The surface this nanobody covers is a mostly helical patch on a cytochrome c domain-containing protein from Campylobacterales. A leucine and a tryptophan offer hydrophobic footholds there, among polar and charged side chains.

The target sequence: MRTFYATVALTLLTASSMLNAATYKGQKIYIETCKECHGGGQALAASKKQRIWAKMMDNQGEKLAQIHLNSKKADASWPYFNSKTYTKNAKHLEDFLVEYAADSGNVPACN

The starting nanobody: EVQLVESGGGVVQPGGSLRLSCVASRIISSINPMAWYRQTPGNQRDWLATINGEGDTAYADSVKGRFTVSRDNAKNTVYLQMNSLRPEDTALYYCRDFLHGYWGQGTLVTVSS

All structures and binding effects here are computed, and none has been measured. Numbering runs sequentially along each chain, not by an antibody scheme.

At the start, the binder's Pro33 in CDR1 and Phe98 in CDR3 lie against target Leu69, while Thr50, Asn52 and Ala58 in CDR2 gather around target Trp78. The framework's Tyr37 and Trp47 hold target Asn82. Each variant is built on and compared with the working design, the best one so far.

Asparagine in place of Phe98 in the binder is expected to lower affinity for the target, so it is not kept. The phenyl ring rests on target Leu69 and Asn82, and a small polar amide probably covers the leucine poorly.

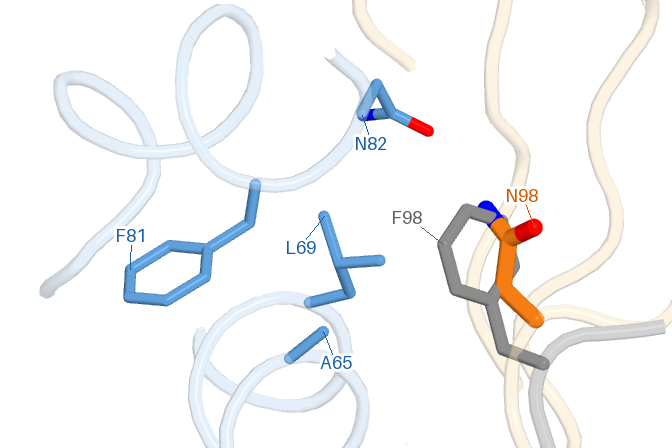
Asparagine (orange) in place of Phe98 (gray), overlaid on the earlier pose, with target Leu69 and Asn82 in blue. Dashes in these pictures mark polar contacts in a single prediction; the discussion ignores those that don't recur across predictions.

Within the binder, proline in place of Asn52, isoleucine in place of Ala58 and tyrosine in place of Phe98 sharply decrease predicted affinity. Asn52 donates a hydrogen bond to the backbone of target Leu69, which proline cannot do. The variant has no reliable modelled pose, however, and any of the three mutations could be responsible.

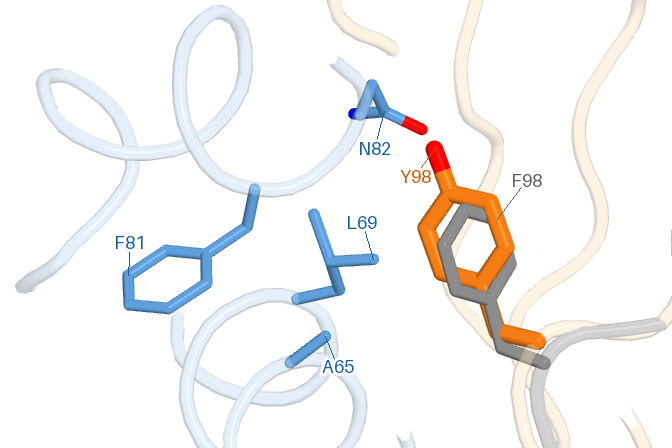
Tyrosine in place of Phe98, overlaid on the earlier pose, with target Leu69 and Asn82.

Substituting glutamate for Asn32, tyrosine for Gly55 and leucine for Phe98 greatly reduces computed affinity. Asn32 only grazes target Gln66, and Gly55 has no lasting contact. Suspicion therefore falls on the lost ring, though its effect is not isolated.

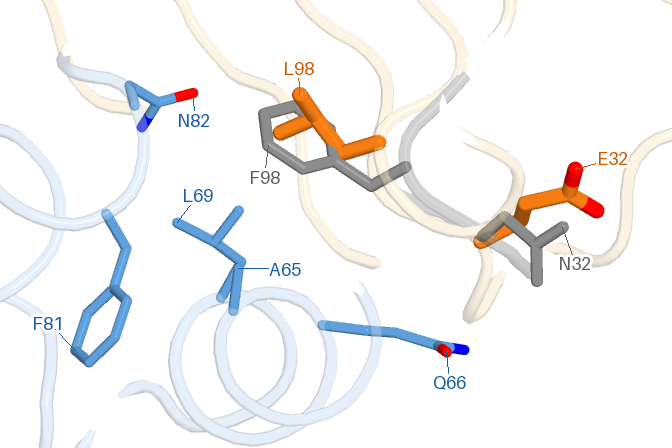
Leucine in place of Phe98 and glutamate in place of Asn32, overlaid on the earlier pose, with target Gln66 and Leu69.

Alanine in place of Pro33 is expected to lower affinity. This CDR1 proline nestles against target Gln66, Leu69 and Asn70. Alanine offers less surface and frees the backbone, and either could loosen the fit. The starting sequence remains the working design.

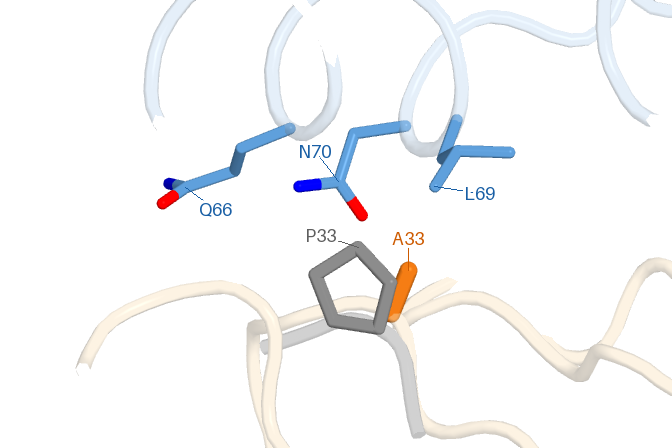
Alanine in place of Pro33, with target Gln66, Leu69 and Asn70.

Lysine in place of Glu54, together with tyrosine in place of His100, increases predicted affinity, and both join the working design. Position 54 in CDR2 has no steady contact before or after, and position 100 in CDR3 loses its backbone hydrogen bond to target Glu62. Elsewhere, the binder's Phe98 gains a backbone hydrogen bond to target Gln66, while its Gln44 stops packing against target Lys84. These trades do not clearly explain the gain.

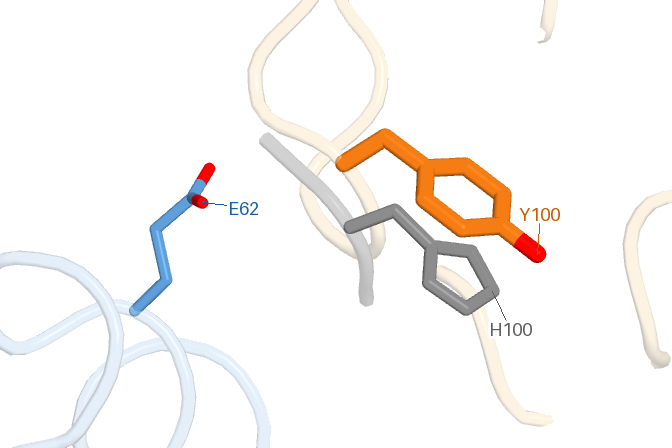
Tyrosine in place of His100, with target Glu62.

Putting serine in place of Gly53, arginine in place of Thr57 and glutamate in place of Gly101 greatly reduces modelled affinity. All three original residues only brush the target. Gly101 lies by target Glu62, so repulsion between like charges is one possible cause.

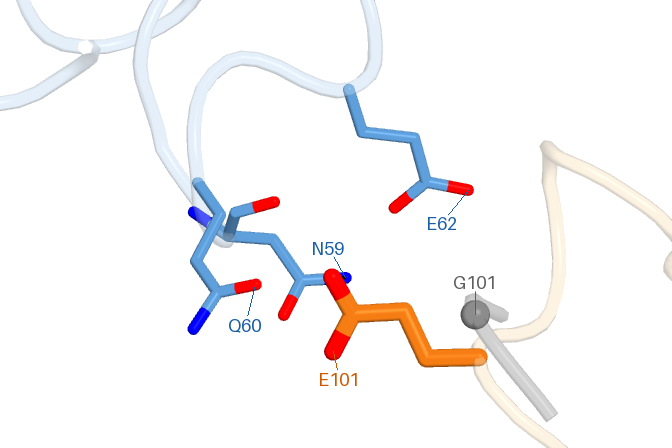
Glutamate in place of Gly101, with target Asn59, Gln60 and Glu62.

Aspartate in place of Phe98 is expected to lower affinity steeply. The ring that covers target Leu69 gives way to a short, charged group, which is probably costly to strip of water beside a hydrophobic side chain.

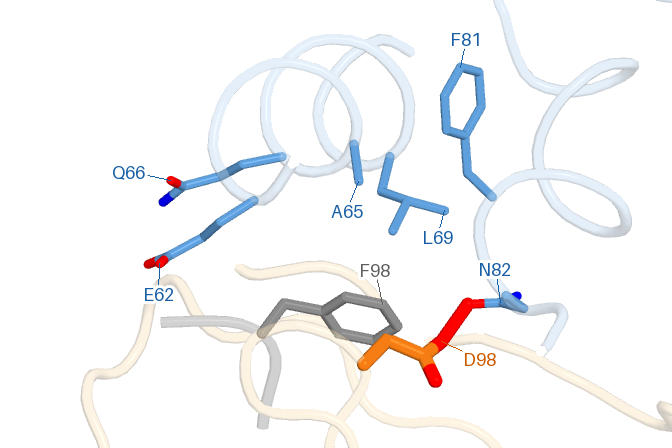
Aspartate in place of Phe98, with target Glu62, Gln66 and Leu69.

With leucine in place of Ile31, alanine in place of Pro33 and aspartate in place of Lys54, the binder's predicted affinity falls sharply. Ile31 bonds to target Asn70 through its backbone, which leucine could also do, and Lys54 has no steady partner. The alanine was already unfavorable alone and likely contributes.

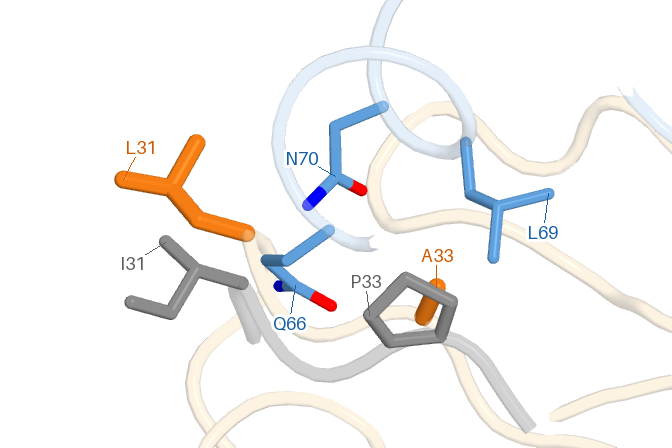
Alanine in place of Pro33 and leucine in place of Ile31, with target Gln66, Leu69 and Asn70.

Tyrosine in place of Thr50 and leucine in place of Asp56 greatly reduce computed affinity. Thr50 touches target Trp78 and hydrogen-bonds to Asn82, in a space that may be too tight for tyrosine. Leucine also removes a negative charge beside target Lys72.

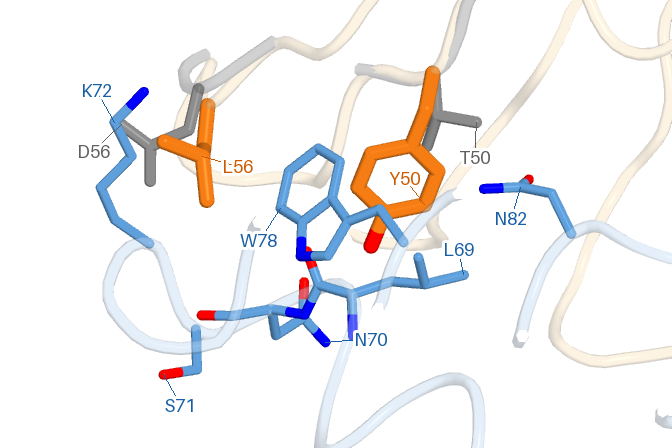
Tyrosine in place of Thr50 and leucine in place of Asp56, overlaid on the earlier pose, with target Lys72, Trp78 and Asn82.

Glutamine in place of both Ile31 and Phe98 is expected to lower affinity by a wide margin. Their hydrogen bonds to target Asn70 and Gln66 use the binder's backbone and could in principle survive. The likelier cost is the loss of hydrophobic cover on target Leu69.

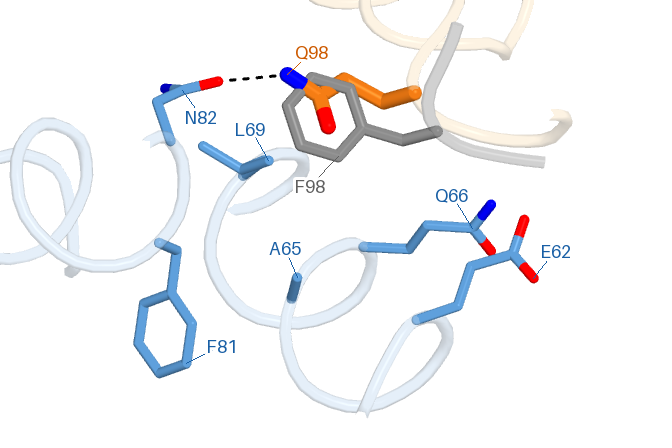
Glutamine in place of Phe98, with target Gln66 and Leu69.

Within the binder, tryptophan in place of Thr57 and valine in place of Phe98 strongly decrease predicted affinity. Valine is hydrophobic but may not reach target Leu69 as the ring does. Tryptophan could also crowd target Lys72 and Trp78, which the threonine merely skims.

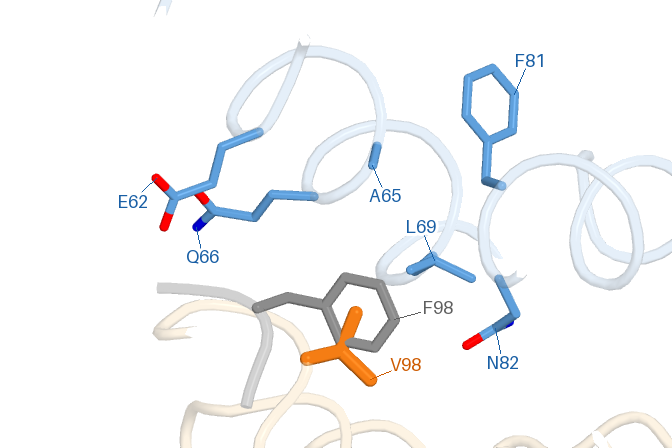
Valine in place of Phe98, with target Gln66 and Leu69.

The variant with serine in place of Thr50, asparagine in place of Asp56 and leucine in place of Arg96 has much lower modelled affinity. It gives up a methyl group by target Trp78, a negative charge by Lys72 and a positive charge near Glu62. These small losses may add up.

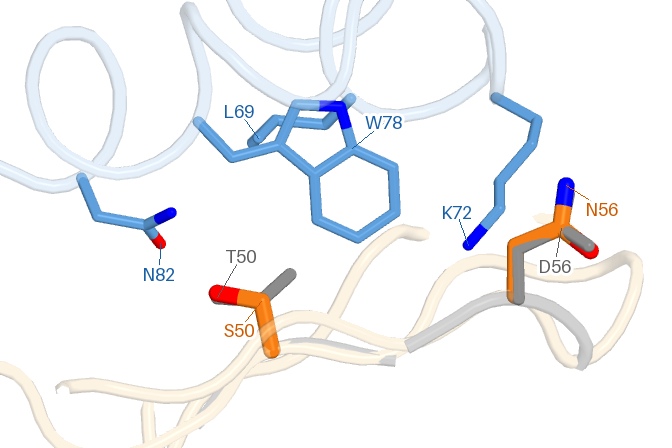
Serine in place of Thr50 and asparagine in place of Asp56, overlaid on the earlier pose, with target Lys72, Trp78 and Asn82.

Tryptophan in place of Asp56, with tyrosine in place of Phe98, is expected to lower affinity greatly. The first replaces an acid beside target Lys72 with bulk, and the second adds a hydroxyl to the ring on target Leu69. Either might fit badly, so tyrosine alone cannot be blamed.

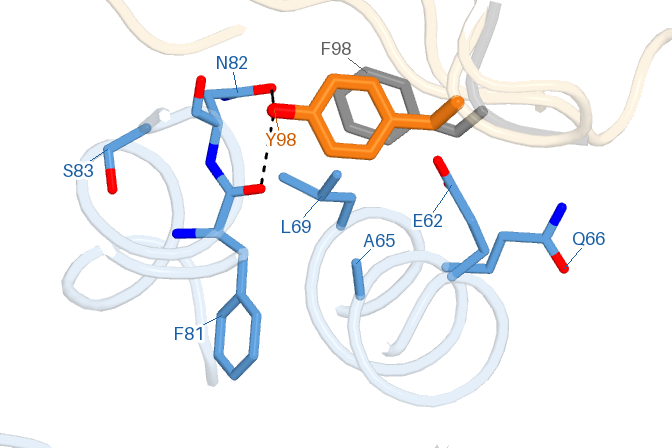
Tyrosine in place of Phe98, with target Leu69, Phe81 and Asn82.

Asparagine in place of Asp56, tyrosine in place of Asp97 and glutamine in place of Tyr100 decrease predicted affinity, leaving the working design as it was. Asn56 still leans on target Lys72, though without a complementary charge. Position 97 loses a faint contact with target Glu62, while Gln100 grazes target Asn59 and Glu62. The contacts point to no clear cause.

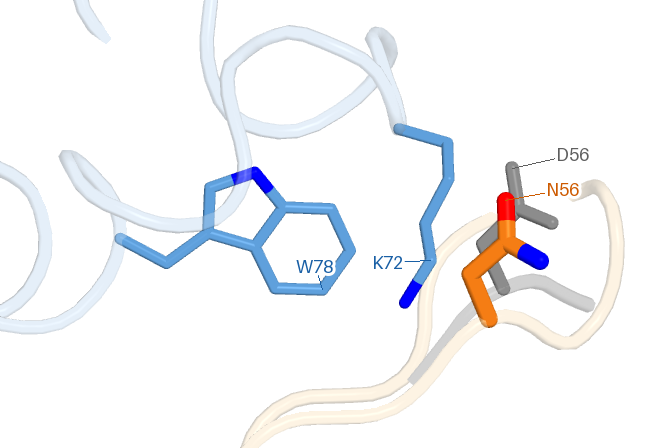
Asparagine in place of Asp56, with target Lys72 and Trp78.

Lysine in place of Ala58 enhances computed affinity and is carried forward. Alanine reaches only target Trp78, whereas lysine extends from CDR2 across Asp75, Trp78 and Pro79. Its long carbon chain plausibly suits the two rings, and its charge may complement Asp75, although no salt bridge is seen. The binder's Phe98 also picks up contact with target Ala65.

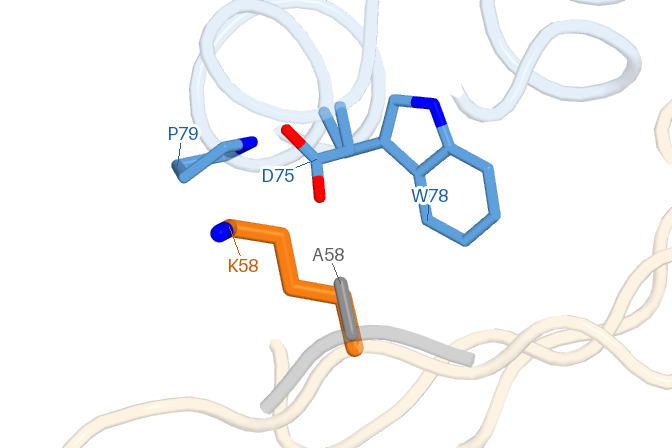
Lysine in place of Ala58, with target Asp75, Trp78 and Pro79.

Tyrosine in place of Lys58 is expected to lower affinity sharply, so lysine stays. A rigid, uncharged ring probably cannot follow the flexible lysine's path along target Asp75, Trp78 and Pro79. Size alone does not seem to be enough here.

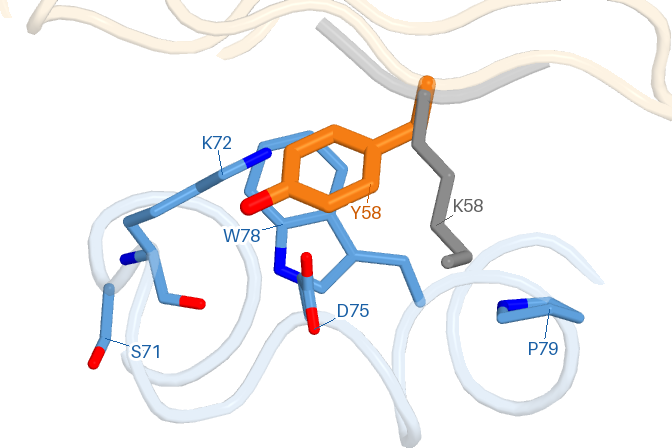
Tyrosine in place of Lys58, overlaid on the earlier pose, with target Asp75, Trp78 and Pro79.

Within the binder, isoleucine in place of Asn52, lysine in place of Arg96 and tyrosine in place of Asp97 greatly decrease modelled affinity. Isoleucine's side chain cannot reproduce the hydrogen bond to the backbone of target Leu69. The other two mutations may disturb the approach to target Glu62, which forms a salt bridge with Arg96 in the working design and lightly touches Asp97.

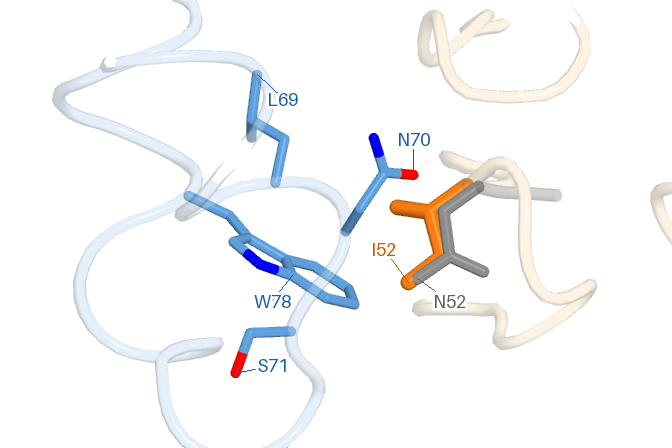
Isoleucine in place of Asn52, with target Leu69, Asn70 and Trp78.

Serine in place of each of Asn32, Asp97 and Leu99 enhances predicted affinity, and all three are kept. Leu99 hardly meets target Gln66, but Ser99 hydrogen-bonds to it. Ser32 and Ser97 have no steady contacts, though removing an acid near target Glu62 may ease repulsion. That glutamate gains a hydrogen bond with the backbone of binder Tyr100 and loses its salt bridge to binder Arg96. No single serine can take the credit.

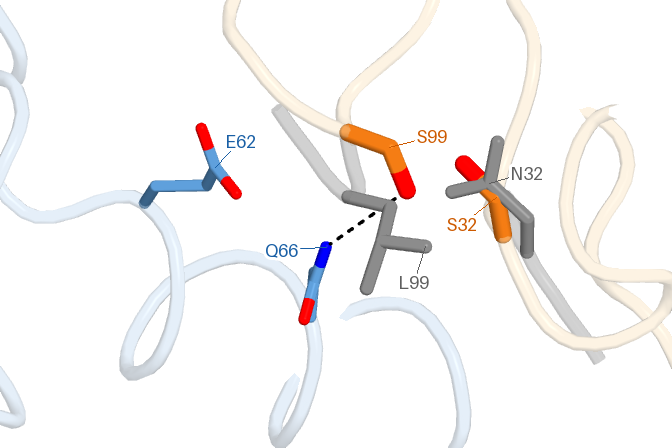
Serine in place of Leu99 and Asn32, with target Glu62 and Gln66.

That variant is the best overall, carrying Ser32, Lys54, Lys58, Ser97, Ser99 and Tyr100. It is predicted to bind far better than the start, with moderate confidence in the modelled interface.

The final nanobody: EVQLVESGGGVVQPGGSLRLSCVASRIISSISPMAWYRQTPGNQRDWLATINGKGDTKYADSVKGRFTVSRDNAKNTVYLQMNSLRPEDTALYYCRSFSYGYWGQGTLVTVSS

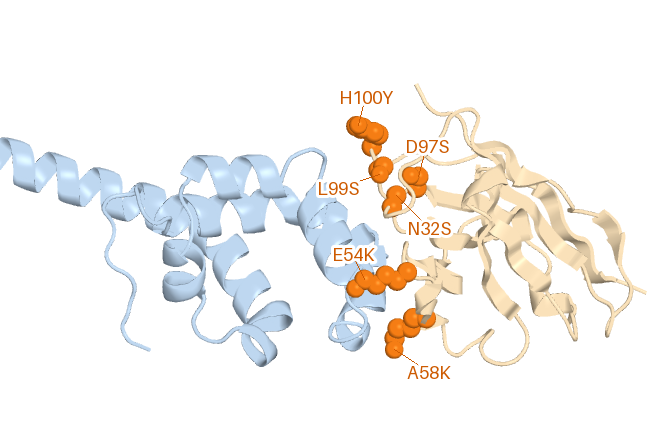
The final complex, with the target pale blue, the binder pale orange and the mutated side chains as orange spheres.

The predictions favor a binder that covers target Leu69 with phenylalanine at position 98 and proline at 33. Around target Trp78, they favor a long, flexible lysine at 58. They also favor keeping the compact hydrogen-bonding Thr50 and Asn52, and the acidic Asp56 beside target Lys72, though these were changed only in combinations. The binder's aromatic Tyr37 and Trp47, never varied, hold target Asn82. A small polar Ser99 and the backbone at positions 31, 98 and 100 supply hydrogen bonds along the target's Glu62, Gln66 and Asn70.

The clearest things to avoid, by these predictions, are asparagine or aspartate at binder position 98, alanine at 33 and tyrosine at 58. Combined mutations also caution against other replacements for Phe98, bulk at positions 50, 56 and 57, and extra negative charge near target Glu62.